# Substitutions at a nanobody interface with ribosomal protein bL21

## The target and its site

The target was bL21, a protein of the bacterial large ribosomal subunit. Its site consisted mainly of β-strands with adjoining loops, where nonpolar side chains lay among charged ones.

Target sequence: MYAVINFKGHQYKVKEGDKFVVNRLETEEGKNLTVKEVLMTFDEAETDIKVGHPFVEGGKVELKVLSHRLGDKIRVFKMKAKKRYMRNKGHRQNETVVEVVKIG

Starting nanobody (VHH) sequence: DVQLVESGGGLVQAGGSLGLSCAASGTTSDQDEMGWYRQAPGKQREMVATSLSDKTINYADSAKGRFTISRDNAKNTVYLQMNSLKPEDTAVYYCNYLDLRRGRPGKNYWGQGTQVTVSS

Predicted starting complex, target first:
């Protein structure tokens, strides 16, 4: 079973067992959180498709927080004449790795 | 493309020890998870141990206290030391590499598997 969820301003197509990286969450490592903004669910055969208006009624996706970390270094484009951002070459975004533990 | 080469499987007596290794090549990111899964005849593949970005380690309940996962980042190689082996540990052991990605599910790569047989 797949779900399309709206989470922190982004849409994700997920299935149980998927792991992915999001911006840092407040939820502690090892704890779960529930996403109720489920746009759509469907099976692999596409025989049982539910589309939300905007969210599927009773739909939920449970995520487990696996790890909080600093991500890869990001090259910053903003070398503005007004300010110098030389330190920006070493910037890393705070990230959280999550796992989809249940859909529905 | 990521390729995984497992080694170290074999036949061992109950109570014995065995070390598995898996070398990964073709990796493009330091945001990954490596791990070991196993599949016994007639059973589904199950997680044994995982190492997420060299920091977070997870073990199946059946492996805790007996198995140890470790990584050598310079060789891009993951190891599984298995101690106090039992006949129920008999399975094909698979190396897994998960390429973690922002904004979409990570991509899994699997080795061909190595047989571990524990005789009573």
């Amino acid at each position: 079973m797949y779900a399309v969820i709206n989470f922190k301003g982004h849409q994700y197509k997920v299935k149980e067992g998927d792991k992915f990286v999001v911006n840092r969450l407040e939820t502690e490592e090892g704890k779960n959180l529930t996403v109720k903004e489920v746009l759509m669910t469907f099976d692999e055969a596409e025989t049982d498709i539910k589309v939300g208006h905007p969210f599927v009624e009773g739909g939920k996706v449970e995520l487990k927080v696996l790890s909080h970390r600093l991500g890869d270094k990001i090259r910053v484009f903003k070398m503005k004449a007004k300010k110098r951002y030389m330190r920006n070459k070493g910037h890393r975004q705070n990230e959280t790795v999550v796992e989809v533990v249940k859909i529905g | 493309d990521v390729q995984l080469v497992e080694s170290g499987g074999g036949l061992v007596q109950a109570g014995g020890s065995l070390g598995l290794s898996c070398a990964a090549s073709g990796t493009t990111s330091d945001q990954d998870e490596m791990g070991w899964y196993r599949q016994a005849p007639g059973k589904q593949r199950e997680m044994v141990a995982t190492s997420l970005s060299d920091k977070t380690i997870n073990y199946a309940d059946s492996a805790k206290g007996r198995f140890t996962i470790s990584r050598d980042n310079a060789k891009n190689t993951v190891y599984l030391q298995m101690n106090s082996l039992k006949p129920e540990d008999t399975a094909v052991y698979y190396c897994n590499y998960l390429d973690l990605r922002r904004g979409r599910p990570g991509k899994n790569y699997w080795g061909q598997g190595t047989q571990v047989t524990v005789s009573s």

All complexes were modelled, and every binding outcome was predicted from them rather than measured. Numbering is sequential along each chain and follows no antibody scheme.

In the starting model, binder Glu33, Leu98, Leu100 and Gly106 gathered around target Lys19, while binder Gln31 and Ser53 met target Arg69. Each variant carried binder substitutions chosen by a script and was compared with the parent sequence, the best design at that point.

## Contacts around target Lys19 and Arg69

With p.Thr56Ser/p.Leu98Asp/p.Arg104Ile applied, predicted binding to the target was reduced. In the parent sequence, Leu98 had rested against target Lys19, whereas Thr56 and Arg104 had only grazed the surface. The variant could not be placed reliably, so its contacts were unknown. Aspartate may have been a poor replacement for leucine against lysine's hydrocarbon stem, despite its complementary charge.

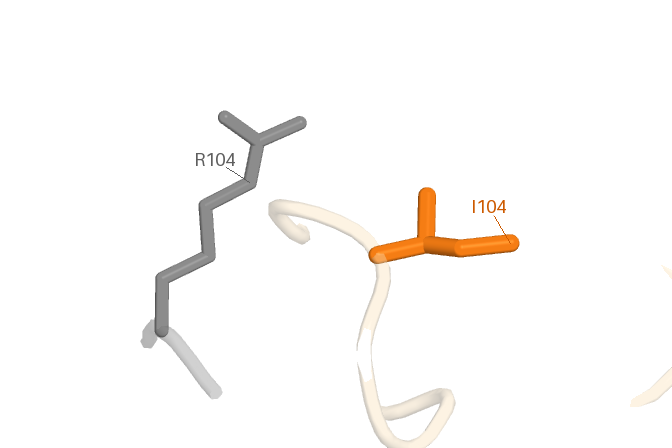
Binder p.Arg104Ile is overlaid on the parent pose, old side chain gray and new orange, with no target residue (blue in other close-ups) near enough to draw. Here and below, any dashes link polar atoms that lie close in one sampled model; the text goes by what most predictions agree on, which may be fewer bonds.

The p.Leu52Phe/p.Leu98Ala/p.Leu100Tyr variant seemed, in the prediction, to bind less strongly than the parent sequence. Binder Leu98 and Leu100 had both lain against target Lys19, with Leu100 also reaching target Val97; binder Leu52 had been marginal. No dependable arrangement emerged. Alanine may have left a gap, or the aromatic rings may have fitted poorly.

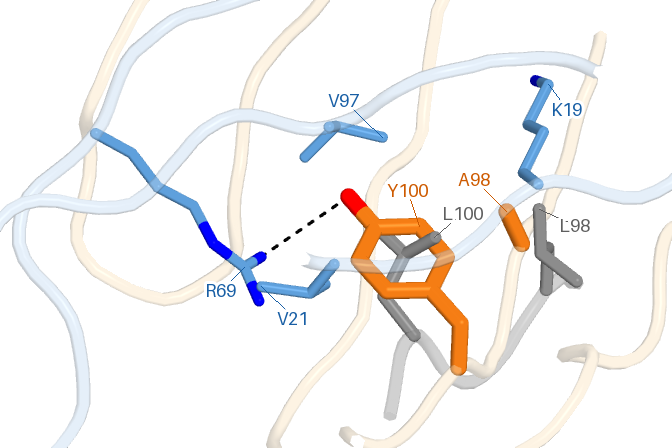
Binder p.Leu100Tyr/p.Leu98Ala is shown with target Lys19, Val21, Arg69 and Val97.

As far as predicted binding went, p.Gln31Phe/p.Thr56Ile/p.Gly106Ala was detrimental. Binder Gln31 had contacted target Arg69 and Asp72 and hydrogen-bonded to Glu95, while binder Gly106 had paired with the backbone of target Lys19. The variant's placement was uncertain. Phenylalanine cannot supply glutamine's side-chain hydrogen bond, and alanine may have disturbed the backbone pairing.

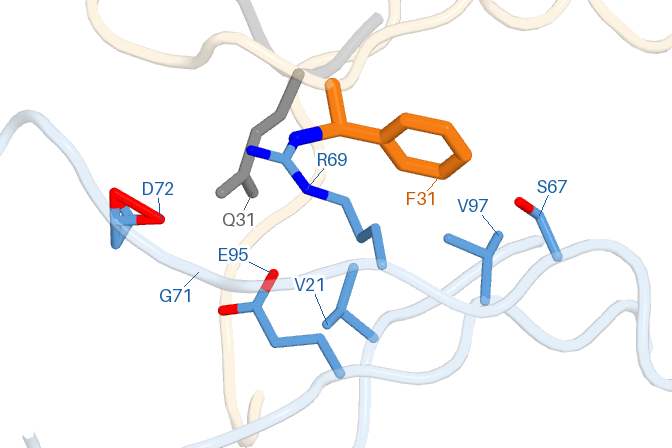
Binder p.Gln31Phe is shown among target residues including Arg69, Asp72 and Glu95.

According to the prediction, p.Gln31Ile/p.Glu33Ala/p.Arg101Ser made the binder worse at holding the target, so the starting design remained the parent sequence. The substitutions removed the amide that had bonded to target Glu95 and the carboxylate that had formed a salt bridge with target Lys19. Binder Arg101 had bonded to target Val21 through its backbone, which serine could in principle preserve. The side-chain losses therefore seemed likelier causes, although no reliable complex was obtained.

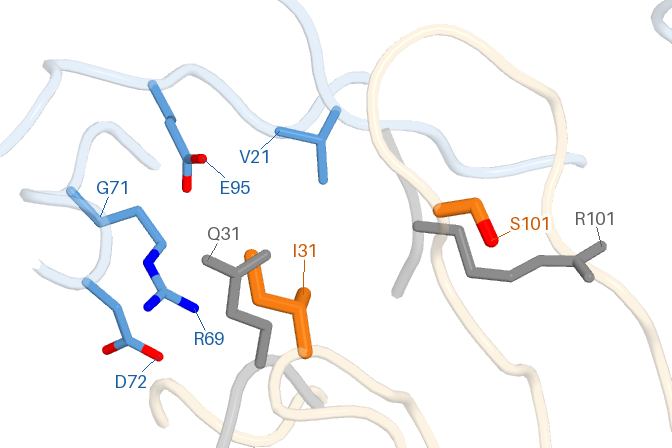
Binder p.Gln31Ile/p.Arg101Ser is shown with target Val21, Arg69, Gly71, Asp72 and Glu95.

Applied to this binder, p.Gln31Asn/p.Arg102Phe/p.Pro105Ile was predicted to be highly beneficial for binding, and the variant became the parent sequence. Binder Asn31 hydrogen-bonded to target Arg69, Asp72 and the Leu70 backbone, replacing glutamine's bond to Glu95. Binder Phe102 gave up arginine's salt bridge with target Glu95 but lay across Val21, Val22, Asn23 and Glu95. Binder Ile105 reached target Tyr12 and Phe20 in addition to Asp18, which proline had contacted alone.

Elsewhere, binder Ser29 gained a hydrogen bond to target Asp72, and binder Leu100 gained contact with target Val21 and a backbone bond to Arg69. Binder Arg101 lost its backbone bond, and Glu33 its packing against target Lys19. Broader nonpolar coverage and a richer polar network plausibly outweighed these losses, but no substitution was isolated.

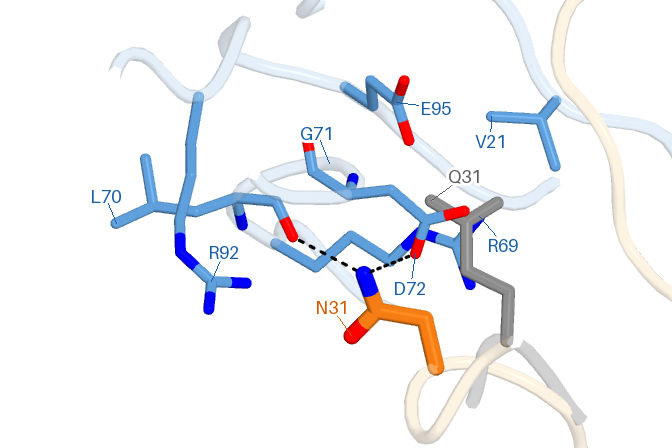
Binder p.Gln31Asn is shown among target residues including Arg69, Leu70, Gly71 and Asp72.

## The target's Val21 patch and Leu66–Ser67 edge

With p.Thr56Ile/p.Phe102Tyr/p.Ile105Met applied, binding was expected to be greatly reduced. Binder Phe102 had covered the target's Val21 patch, and binder Ile105 had met target Tyr12 and Phe20. The variant had no trustworthy placement. An added hydroxyl or a more flexible, unbranched chain may have suited these surfaces poorly, though the change at binder position 56 could also have contributed.

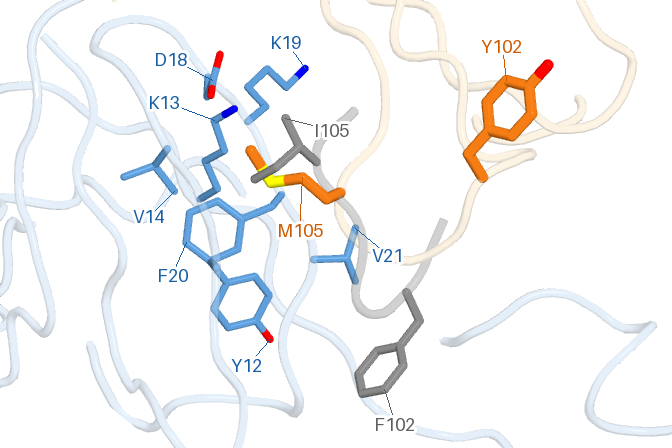
Binder p.Ile105Met/p.Phe102Tyr is shown among target residues including Tyr12, Asp18, Phe20 and Val21.

The modelled p.Ser29His/p.Thr56Ile/p.Leu98Tyr variant seemed to bind far less strongly than the parent sequence. Binder His29 touched target Asp72 without serine's hydrogen bond, and binder Asn31 also lost its bond to that aspartate. Binder Ile56 settled against target Ser67, and binder Tyr98 added a bond to the target Lys19 backbone. These gains apparently failed to compensate, suggesting that the bonds to Asp72 mattered.

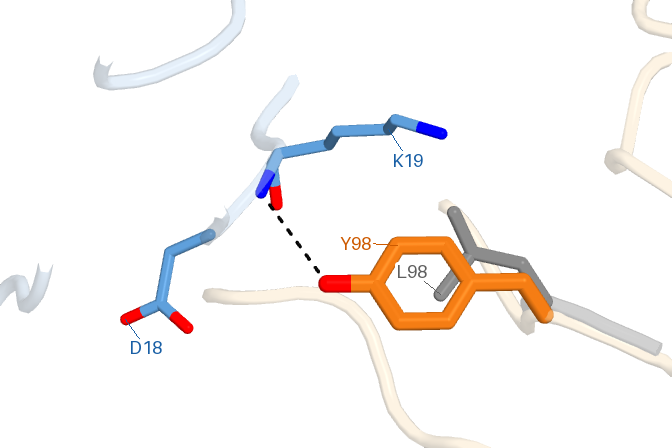
Binder p.Leu98Tyr is shown with target Asp18 and Lys19.

For computed binding, p.Asn31Gln/p.Thr56Tyr/p.Phe102Leu was beneficial, and all three substitutions were carried forward. Where threonine had only brushed target Leu66 and Ser67, binder Tyr56 lay against both and hydrogen-bonded to target Glu29. Binder Gln31 preserved asparagine's contacts, and binder Leu102 kept target Val21, Val22 and Glu95 while releasing Asn23. Binder Glu33 regained its packing against target Lys19. Tyrosine's longer reach was a plausible, though unisolated, source of the gain.

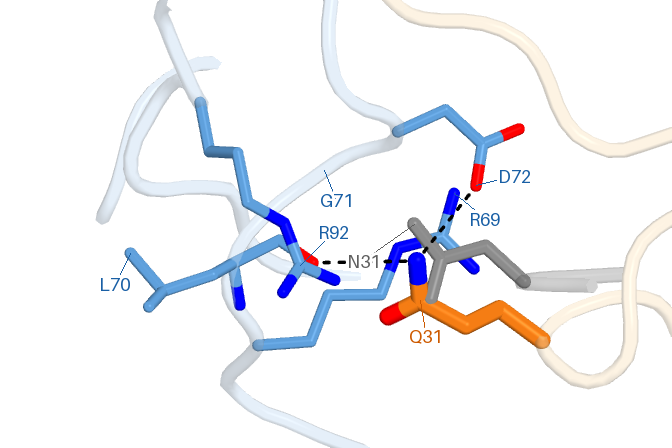
Binder p.Asn31Gln is shown with target Arg69, Leu70, Gly71, Asp72 and Arg92.

According to the prediction, p.Ser29Lys/p.Arg101Ile/p.Leu102Asn made the binder much worse at holding the target. Binder Ser29 had bonded to target Asp72, and binder Leu102 had covered target Val21 and Val22; binder Arg101 had made little contact. Modelling left the new complex unresolved. Lysine may have been too long to replace serine's bond, and asparagine too polar for the valines.

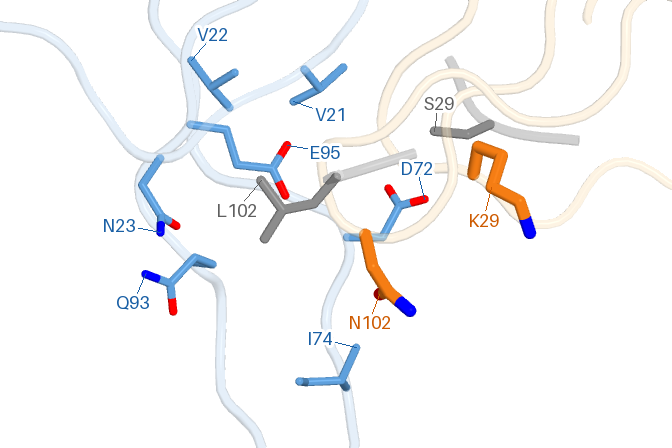
Binder p.Leu102Asn/p.Ser29Lys is overlaid on the parent pose near target Val21, Val22, Asp72 and Glu95.

Applied to the parent sequence, p.Thr28Ser/p.Tyr56Thr/p.Leu102Arg was predicted to be detrimental to binding. Binder Thr56 lost the bond to target Glu29 and most contact with Leu66 and Ser67. Binder Arg102 recovered its salt bridge with target Glu95 and reached Gln93 but left Val22, while binder Gly103 lost a backbone bond to target Val21. Binder Ser28 merely skimmed target Asp72. The salt bridge apparently did not repay the combined losses.

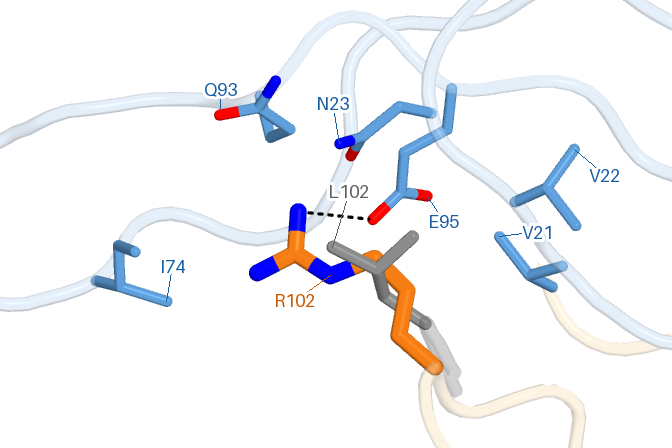
Binder p.Leu102Arg is shown among target residues including Val21, Val22, Gln93 and Glu95.

## The strand face around target Lys19 and Val97

With p.Leu52Met/p.Tyr56Arg/p.Leu100Lys applied, predicted binding was sharply reduced. Binder Leu52 had by then been resting on target Leu66 and Val97, binder Tyr56 on target Leu66 and Ser67, and binder Leu100 on target Lys19 and Val21. No convincing pose was found. Lysine at position 100 may have brought unfavorable charge near target Lys19 and Arg69, compounding the removal of tyrosine.

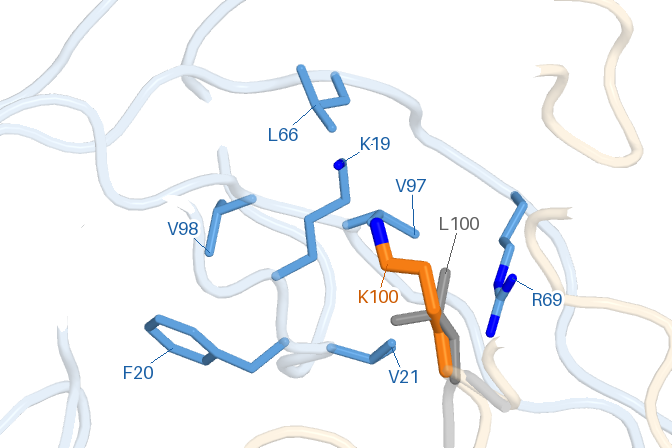
Binder p.Leu100Lys is overlaid on the parent pose near target Lys19, Val21, Arg69 and Val97.

The p.Glu33Asp/p.Tyr56Arg/p.Leu100Asp variant appeared, by computation, to bind far less strongly than the parent sequence. It shortened the salt-bridge partner of target Lys19 and again replaced binder Tyr56 and Leu100; its own contacts could not be established. Neither charge had fared well at position 100, consistent with a need for nonpolar contact with target Val21, although both variants also carried p.Tyr56Arg.

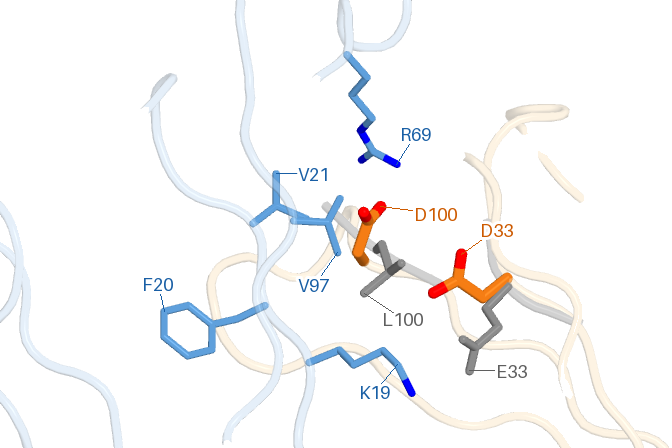
Binder p.Leu100Asp/p.Glu33Asp is overlaid on the parent pose near target Lys19, Phe20, Val21, Arg69 and Val97.

As far as modelled binding went, p.Gln31His/p.Glu33Tyr/p.Leu102Asn was strongly detrimental. The replaced residues had supplied, respectively, hydrogen bonds to the target's Arg69–Asp72 stretch, the salt bridge to its Lys19 and cover for its Val21 and Val22. With the variant's orientation in doubt, the loss could not be assigned among these three regions.

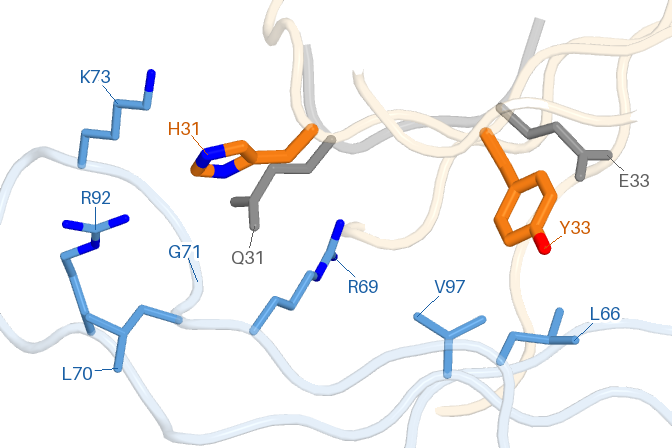
Binder p.Gln31His/p.Glu33Tyr is shown among target residues including Leu66, Arg69, Leu70 and Val97.

## CDR3 along the target's N-terminal strands

According to the prediction, p.Leu52Met/p.Ile105Thr/p.Gly106Leu left the binder much less able to hold the target. Binder Ile105 had lain against target Tyr12, Asp18 and Phe20, beside the backbone bond from binder Gly106 to target Lys19. The new geometry was uncertain. Threonine offered less nonpolar surface, and leucine may have crowded the close approach that glycine allowed.

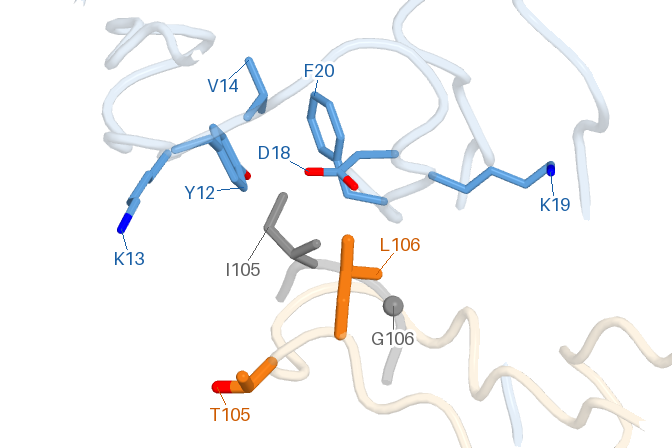
Binder p.Ile105Thr/p.Gly106Leu is overlaid on the parent pose near target Tyr12, Asp18, Lys19 and Phe20.

In this binder, p.Glu33Asp/p.Arg101His/p.Arg104Lys was predicted to be detrimental to binding. Binder Asp33 kept the salt bridge to target Lys19 but no longer packed against it. Binder His101 and Lys104 made only glancing contacts, like the arginines before them. These small differences did not clearly explain the result.

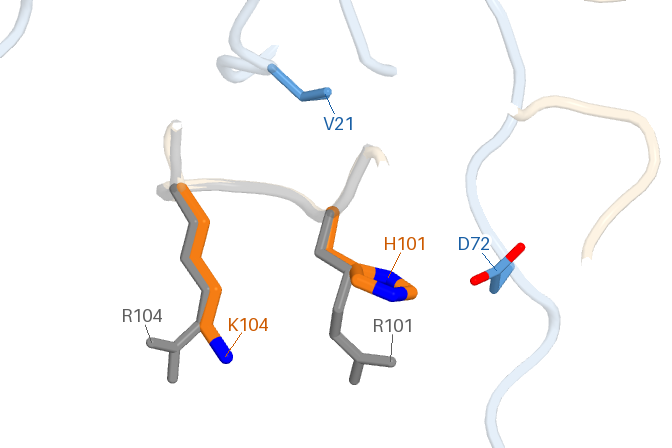
Binder p.Arg104Lys/p.Arg101His is shown with target Val21 and Asp72.

With p.Gln31Asn/p.Asp99Ser/p.Gly103Trp applied, predicted binding was enhanced, and the substitutions were retained. Binder Trp103 kept glycine's backbone bond to target Val21 while adding both packing and a hydrogen bond with target His10. Binder Asn31 matched glutamine's contacts, and position 99 had no consistent contact before or after. Binder Tyr56 gained packing against target Glu29, while binder Glu33 lost its packing against target Lys19. The large indole plausibly helped by extending the interface, although it was not tested alone.

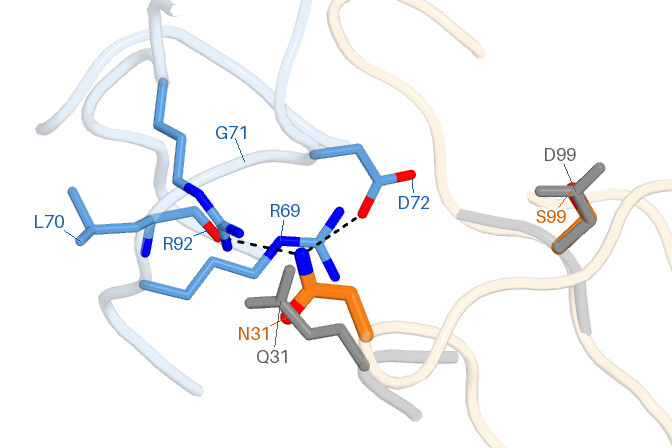
Binder p.Gln31Asn/p.Asp99Ser is shown with target Arg69, Leu70, Gly71, Asp72 and Arg92.

## The whole interface

This last variant was the best overall, with a confidently modelled interface and far better predicted binding than the start. Its net substitutions were p.Gln31Asn/p.Thr56Tyr/p.Asp99Ser/p.Arg102Leu/p.Gly103Trp/p.Pro105Ile.

Final nanobody sequence: DVQLVESGGGLVQAGGSLGLSCAASGTTSDNDEMGWYRQAPGKQREMVATSLSDKYINYADSAKGRFTISRDNAKNTVYLQMNSLKPEDTAVYYCNYLSLRLWRIGKNYWGQGTQVTVSS

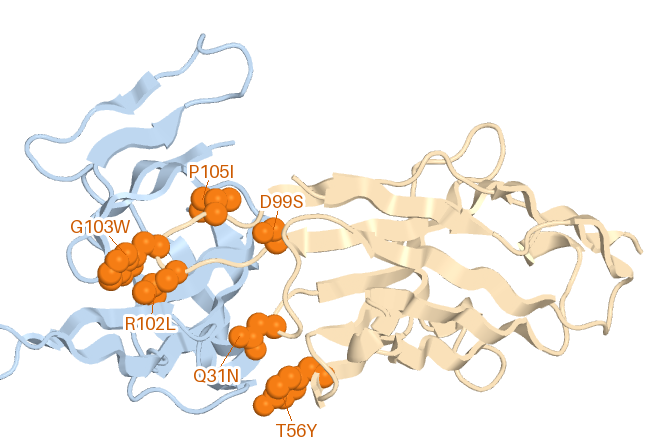
The final complex is shown with the target pale blue, the binder pale orange and side chains differing from the start as orange spheres.

The predictions favored a largely nonpolar CDR3 face along the target's strands. Binder leucines 98, 100 and 102 together covered target Lys19, Val21 and Val22, binder Ile105 met target Tyr12 and Phe20, and binder Trp103 met target His10. Backbone bonds from binder positions 103 and 106 aligned this loop. Around it, the predictions favored well-placed polar groups: a small hydroxyl at 29 for target Asp72, an amide at 31 for the target's Arg69–Asp72 stretch, glutamate at 33 for target Lys19, and tyrosine at 56 for target Glu29 and Ser67.

They disfavored variants with charge at binder position 98 or 100, more polar side chains at 102 or 105, bulk at 29, a residue without an amide at 31, or a side chain at 106. Because substitutions always came in groups, each positional preference remained an inference.